The target, a bacterial DUF1643 domain-containing protein, has the sequence: MPADPIAAAAADTAALDLFTAGTAVLSPCGTYRYELRRVWGDPTRLACWIMLNPSRADATADDPTIRRCVGYAKAWQLGGIVVRNLFALRATDPAALADHSDPIGPDNDHWLTTPAPAAVTVAAWGVHGTRHGRDQHVRALLAARGITLHHLGALTRDGCPRHPLYLPASAQLRPLPPASAPYSTTRGVSDHD

The starting design, a 63-residue minibinder, has the sequence: MSEEEKEKEEKIEEAALKVLEEVLEKNEELFNFDEEVYEAEDGGVFLKIYNEDGKLINTFRLL

This is the structural model for those sequences.
């Protein structure tokens, strides 16, 4: 870095403030949003949010859900957020998930498992995350990569992590309990027996 | 939990999120809000929205 004036300037400001930068990864047709980021501070300390599905937010435009996620991450003194979803289909109405032939999206599992500098990974997908066992599938994908999940506040009666808009600002992070599958096994990809 | 209780919880959450999105879209300055879902003894279910100072600013019937 010292030999590159641009890199040296970036290194000099790395301990200072960063302005908010936004990105979004969409499919070419715009049907899916696989990832959204907002960075205002230390880019190596992000809150990763895993929610149900994206709505209107994109690279530069926030919706209420993204503003809430930013608010929590700032309260935790983190430098940004990365948002991923159980289903990548962009829809404001949850009924659209049921009507679409592929609400997950062809690249979504790739993006869910792509490394990110997450200080915490927060599950927040609500009761509809259980559709087609999707929440259990994603939990297994993340566990295989050593990623542990937290949730905010109280779980639903079925143990689902709540949506961030449906929680108080004072909600506390807690480890997400293991799935209630006593026969989920460490027996390998083909099952250990 | 019964299927009826599960369906009710899903309806309440869906209705609450819809209201919250509409309210927050119109109130971009409302950054650090709180909310509370309250079920009355007569079965009415309500959403209360509080501003950063803890002042109640809206109440909506969900069911």
């Amino acid at each position: 870095m010292p030999a590159d004036p641009i890199a040296a300037a970036a290194a000099d400001t790395a301990a200072l403030d960063l302005f908010t930068a936004g990105t979004a990864v969409l499919s070419p047709c715009g049907t899916y949003r696989y990832e959204l980021r907002r960075v205002w501070g230390d880019p190596t300390r992000l809150a990763c949010w895993i929610m149900l599905n994206p709505s209107r937010a994109d690279a530069t435009a926030d919706d209420p859900t993204i503003r809430r996620c930013v608010g929590y991450a700032k309260a935790w003194q983190l430098g940004g957020i990365v948002v991923r979803n159980l289903f990548a289909l962009r829809a404001t109405d949850p009924a659209a998930l049921a009507d679409h032939s592929d609400p997950i999206g062809p690249d979504n599992d790739h993006w869910l498992t792509t490394p990110a500098p997450a200080a915490v990974t927060v599950a927040a997908w609500g009761v509809h995350g259980t559709r087609h066992g999707r929440d259990q599938h994603v939990r297994a994908l993340l566990a295989a990569r050593g990623i542990t999940l937290h949730h905010l506040g109280a779980l639903t009666r079925d143990g689902c992590p709540r949506h961030p808009l449906y929680l108080p600002a004072s909600a506390q992070l807690r480890p997400l309990p293991p799935a209630s599958a006593p026969y989920s096994t460490t027996r390998g990809v083909s099952d250990h027996d | 939990m019964s299927e009826e209780e599960k369906e009710k919880e899903e309806k309440i959450e869906e209705a609450a999120l819809k209201v919250l999105e509409e309210v927050l879209e119109k109130n971009e300055e409302l950054f650090n809000f709180d909310e509370e879902v309250y079920e009355a003894e007569d079965g009415g279910v309500f959403l209360k929205i509080y501003n950063e100072d803890g002042k109640l600013i809206n109440t909506f019937r969900l069911l």

The site combines a helical stretch of the target carrying P64, R67 and R68, a largely nonpolar loop from H163 to A169, and patches around V127 and R157. The binder lays its first helix across these features, while the following loop and first strand meet target R67, R68 and L165 to A169. Structures and binding effects are model predictions throughout, and experiments might show otherwise. Each candidate is made from, and compared with, the best design so far, called the working design.

## Candidate 1: position 9

The mutation is E to Y at position 9, where the helix glutamate touches target R157 and forms a salt bridge with R162. Predicted binding is reduced. The model cannot place the variant reliably, possibly because a neutral ring cannot replace the charge pairing.

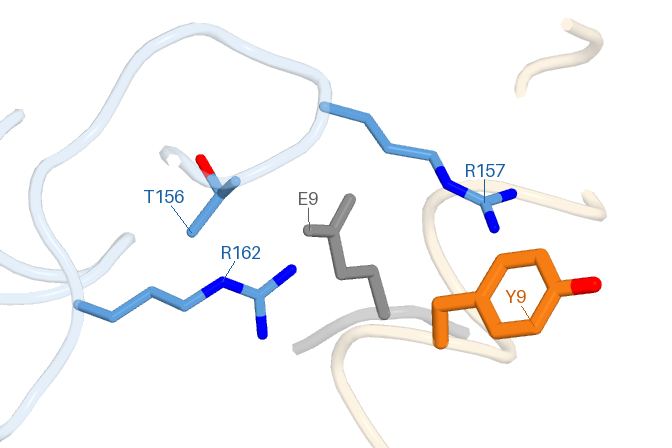
E to Y at position 9 near target R157 and R162, with the old side chain gray, the new one orange and target residues blue. These views use one predicted model apiece and draw its polar contacts as dashes; a bond that most other predictions lack is treated as absent in the text.

## Candidate 2: position 25

Binder E25, in the helix, only grazes target P64 and R67. With E to M at position 25, predicted binding is essentially unchanged. Methionine settles against P64, apparently to little benefit, and is not kept.

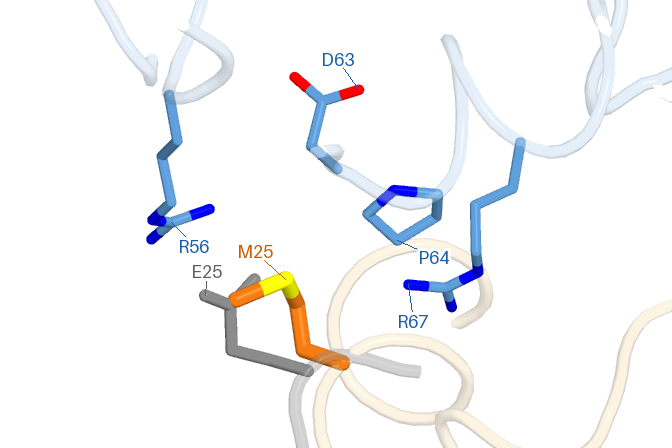
E to M at position 25, with target R56, P64 and R67.

## Candidate 3: positions 20 and 35

L to V at position 20 shortens a helix residue that brushes target L165, while E to D at position 35 shortens a strand residue hydrogen-bonded to the target's L167 backbone. The pair is predicted to weaken binding greatly. No dependable pose emerges. Lost reach is a plausible cause, but neither mutation is isolated.

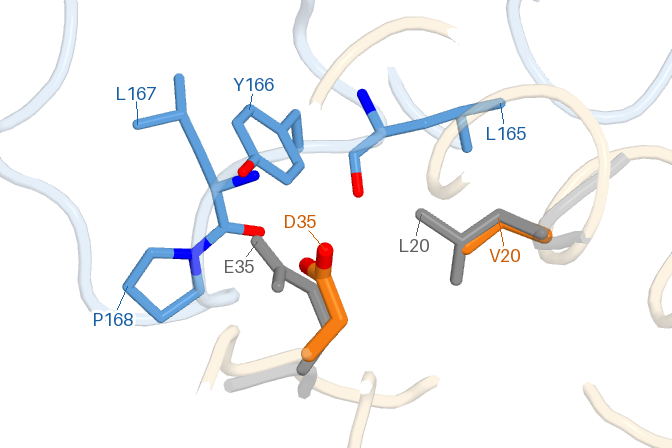
L to V at position 20 and E to D at position 35, overlaid on the earlier pose beside target L165 to P168.

## Candidate 4: position 13

E to L at position 13 replaces a helix glutamate resting against target Y166. By the model, this candidate is far less likely to bind. Its placement is uncertain, though the result suggests that a branched hydrocarbon cannot stand in for the carboxylate.

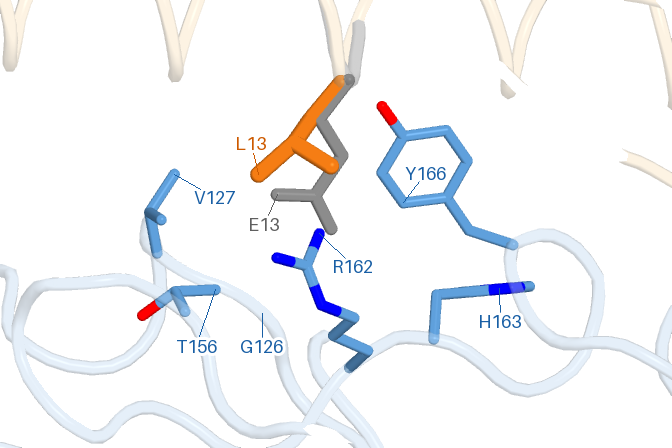
E to L at position 13, overlaid on the earlier pose near target V127, H163 and Y166.

## Candidate 5: position 13

E to Q at position 13 keeps the shape of the side chain touching target Y166 but removes its charge. The candidate is inferior by the score. It too lacks a reliable pose, hinting that size and polarity alone are insufficient here.

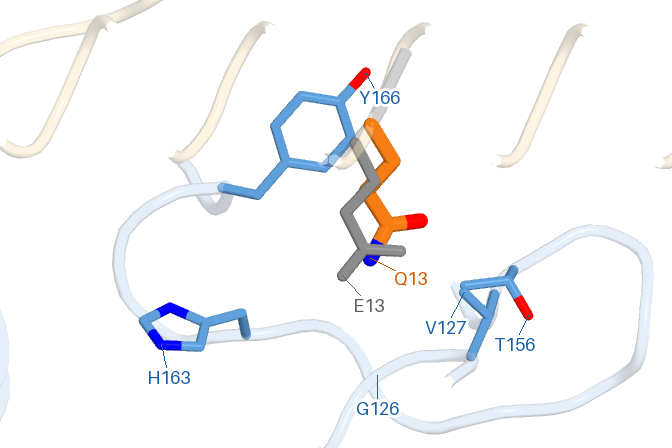
E to Q at position 13, with target G126, V127 and Y166.

## Candidate 6: position 33

In the binder's strand, F33 leans on target R68 and L165, and its backbone hydrogen-bonds to R68. F to I at position 33 leaves predicted binding about level and is not adopted. The backbone bond survives while the side-chain packing disappears. New contacts from binder E9, E10 and E13 to target V127, H128 and G126, respectively, may compensate.

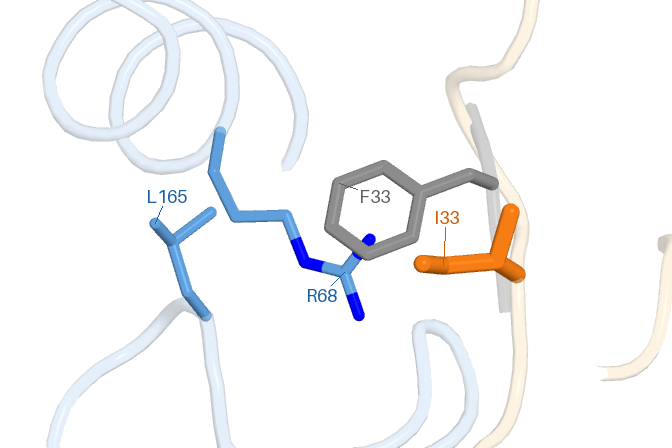
F to I at position 33, with target R68 and L165.

## Candidate 7: position 33

F to Y at position 33 adds a hydroxyl to the ring lying against target R68 and L165. This is predicted to strengthen binding, and the candidate becomes the working design. Tyrosine retains the R68 contacts and hydrogen-bonds to the L165 backbone, so the hydroxyl probably helps anchor the strand. Elsewhere, binder E13 gains contact with target V127, including a hydrogen bond to its backbone.

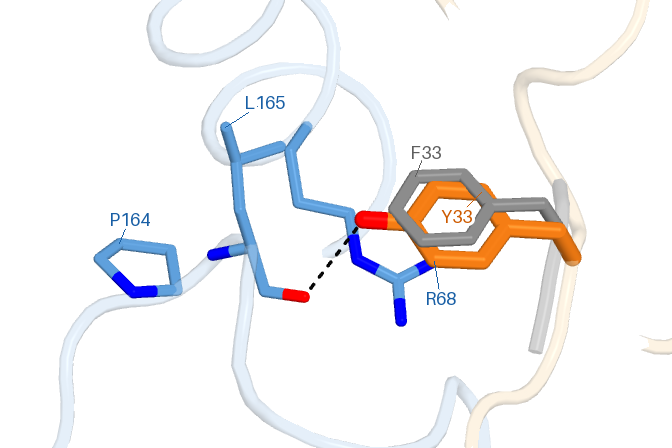
F to Y at position 33, with target R68, P164 and L165.

## Candidate 8: positions 28 and 36

E to P at position 28 alters a loop residue lying against target R67, and E to K at position 36 alters a strand residue with no persistent target contact. Predicted binding is improved, and both mutations carry forward. P28 scarcely reaches R67, K36 still has no stable partner, and binder E9 gains contact with target V127. These contacts explain little; a stiffer loop or a less negative binder might contribute.

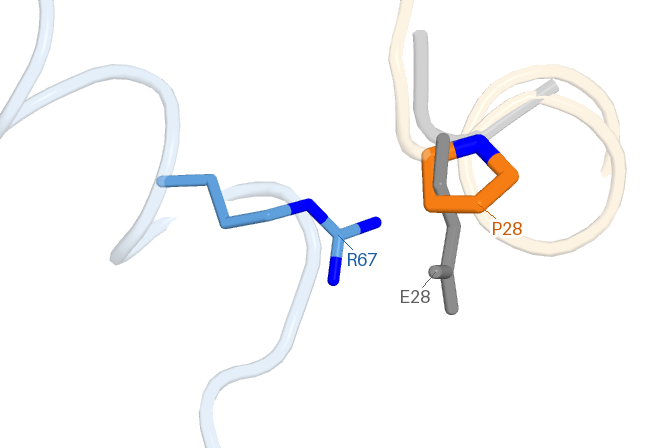
E to P at position 28, beside target R67.

## Candidate 9: position 17

The mutation L to Y at position 17 enlarges a helix residue that sits against target H163. The candidate is markedly inferior by the score. The model finds no convincing arrangement, perhaps because the ring is too bulky for this space.

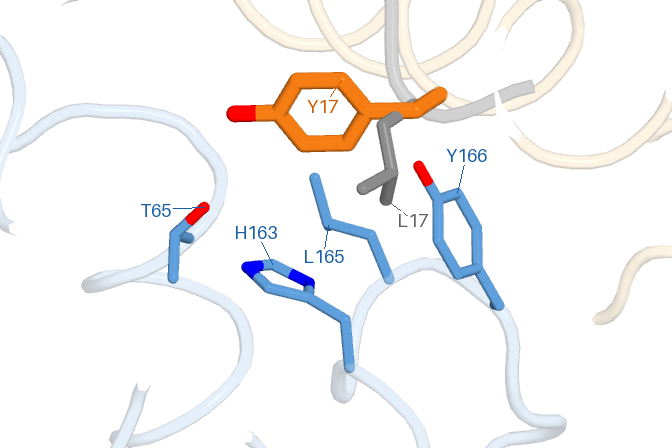
L to Y at position 17, with target H163, L165 and Y166.

## Candidate 10: positions 17 and 35

L to V at position 17 accompanies E to D at position 35. The leucine touches target H163, while the glutamate meets Y166 and L167 and bonds to the L167 backbone. The model rates this candidate less likely to bind. Valine still reaches H163, but aspartate loses the hydrogen bond and nearly all contact. Binder E13 also trades target G126 and V127 for a bond to the H163 backbone. Either shortening could be responsible.

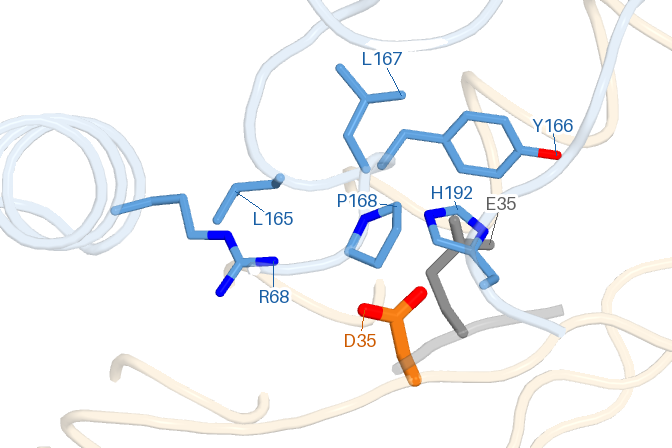
E to D at position 35, with target L165 to P168.

## Candidate 11: positions 34 and 35

D to V at position 34 replaces a strand residue that touches target P168 and bonds to the A169 backbone. Alongside it, E to Y at position 35 replaces the partner of target Y166 and L167. Predicted binding is sharply reduced. With no trustworthy pose, the loss of acidic groups that bond to the target's backbone is only a possible explanation.

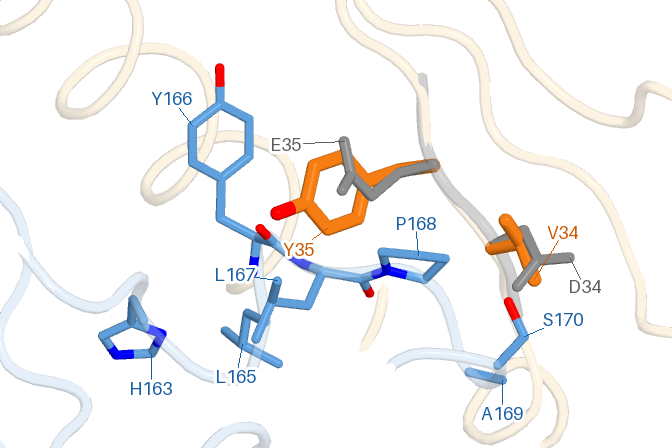
D to V at position 34 and E to Y at position 35, overlaid on the earlier pose near target Y166 to A169.

## Candidate 12: position 24

L to V at position 24 trims a helix residue that contacts target P64 and bonds through its backbone to R67. The score hardly moves, and leucine stays. Valine lacks that bond but touches target P64 and L165, suggesting that either aliphatic side chain suits this nonpolar patch.

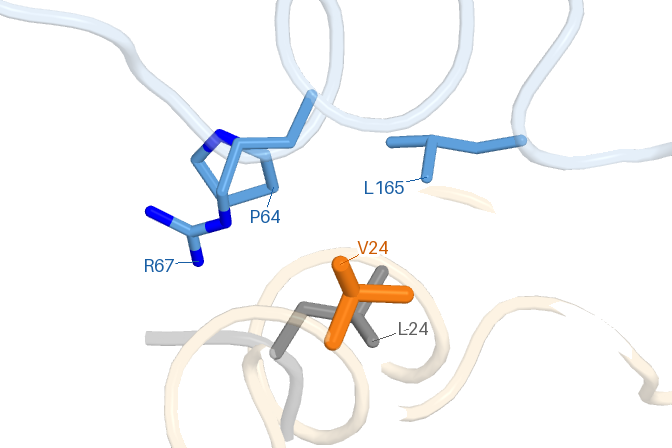
L to V at position 24, with target P64, R67 and L165.

## Candidate 13: position 35

E to P at position 35 removes the glutamate that lies along target Y166 and L167 and bonds to the L167 backbone. The candidate is superior by the score and becomes the working design. Proline gives up the hydrogen bond but extends the packing to target P168. Its compact, rigid ring probably suits this nonpolar loop well enough to outweigh the loss.

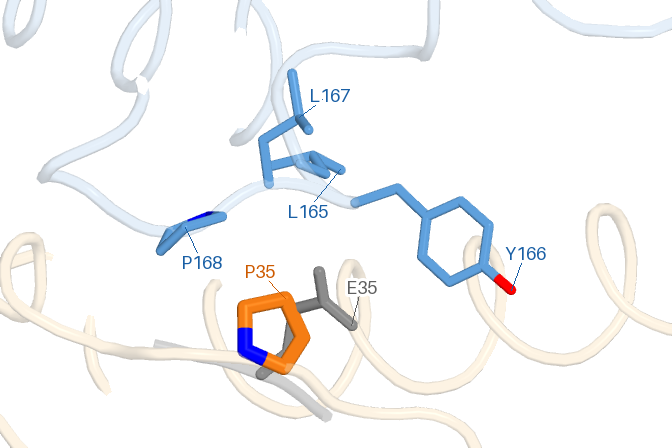
E to P at position 35, with target Y166, L167 and P168.

## Candidate 14: position 13

Binder E13 now touches target G126, V127 and Y166 and hydrogen-bonds to the V127 backbone. E to M at position 13 is predicted to weaken binding. Only the Y166 contact remains, and binder M1 also loses target D158. A thioether is presumably a poor substitute for the carboxylate as a hydrogen-bond acceptor.

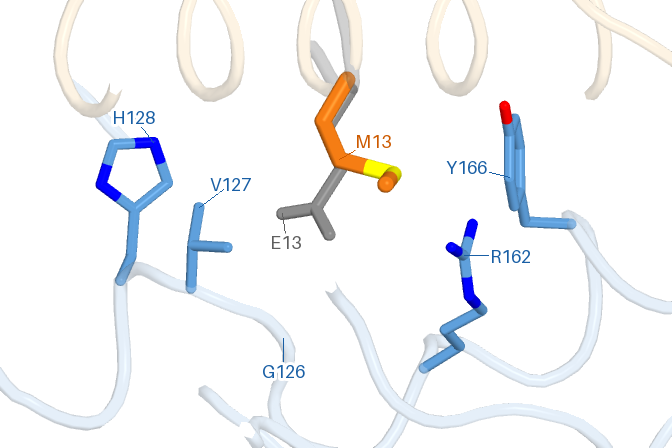
E to M at position 13, with target G126, V127 and Y166.

## Candidate 15: position 13

E to Q at position 13 recurs, this time with the glutamate engaging target G126 and V127 as well as Y166. Predicted binding is reduced. Glutamine keeps only Y166, although its amide can form hydrogen bonds, which suggests that the charged acceptor matters.

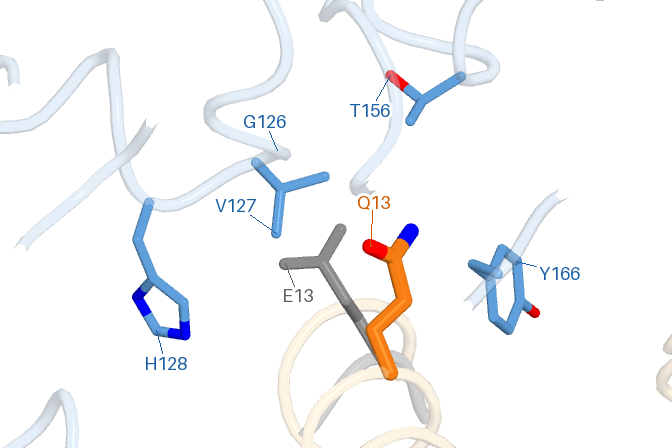
E to Q at position 13, with target G126, V127, H128 and Y166.

## Candidate 16: positions 17 and 28

L to E at position 17 puts a charge on the residue touching target H163, and P to E at position 28 reverts a loop residue that skims R67. By the model, binding is much less likely. E17 still meets H163 and E28 regains R67, but binder E13 loses target G126 and Y166. Partly burying a charge and loosening the loop could each be costly.

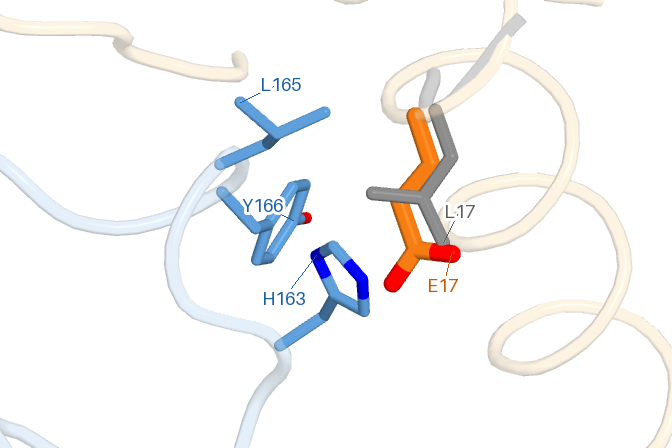
L to E at position 17, with target H163, L165 and Y166.

## Candidate 17: positions 16 and 20

In the helix, A to I at position 16 enlarges a residue facing target Y166, while L to V at position 20 shrinks one touching L165 and Y166. The candidate is far inferior by the score. Isoleucine still meets Y166, whereas valine retains only L165. The fit around Y166 may suffer, and both β-branched residues are less suited to a helix, but their effects cannot be separated.

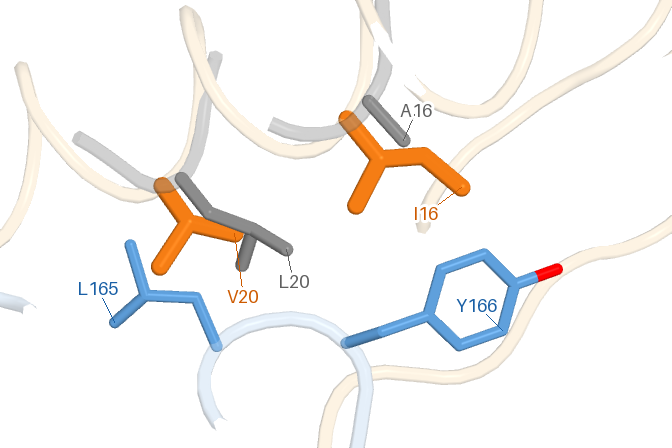
A to I at position 16 and L to V at position 20, with target L165 and Y166.

## The resulting design

The best design overall has the sequence: MSEEEKEKEEKIEEAALKVLEEVLEKNPELFNYDPKVYEAEDGGVFLKIYNEDGKLINTFRLL

It is candidate 13, which carries E to P at position 28, F to Y at position 33, E to P at position 35 and E to K at position 36. It is far superior to the start by the score, and its interface is predicted with confidence.

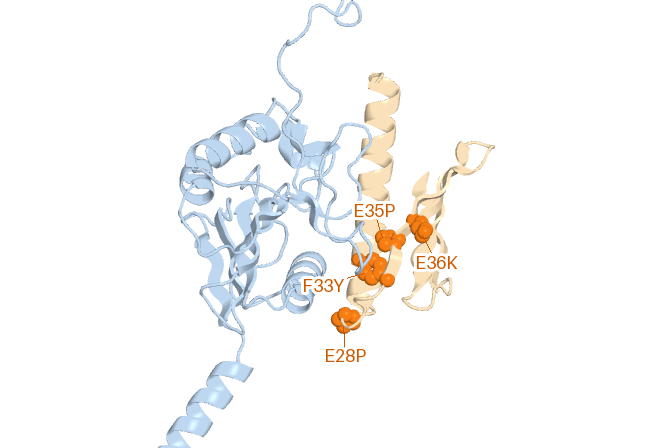
The final complex, with the target pale blue, the binder pale orange and side chains that differ from the start as orange spheres.

The predictions favor a binder that surrounds the target's H163 to A169 loop with closely fitting nonpolar groups and hydrogen-bonds to exposed backbone. On the strand, this means tyrosine at position 33, bridging target R68 and the L165 backbone, and proline at position 35, against Y166 to P168. On the helix, it means glutamate at position 13, which reaches the target's V127 backbone. Binder A16, L17 and L20 appear best retained, although the evidence for positions 16 and 20 comes only from paired mutations. P28 and K36 are likewise supported as a pair, while positions 24 and 25 tolerate the substitutions tried.

The predictions disfavor neutral replacements at position 13 and tyrosine at position 9 or 17. Less certainly, since each comes with a second mutation, they also argue against isoleucine at 16, valine or glutamate at 17, valine at 20 or 34, and aspartate or tyrosine at 35.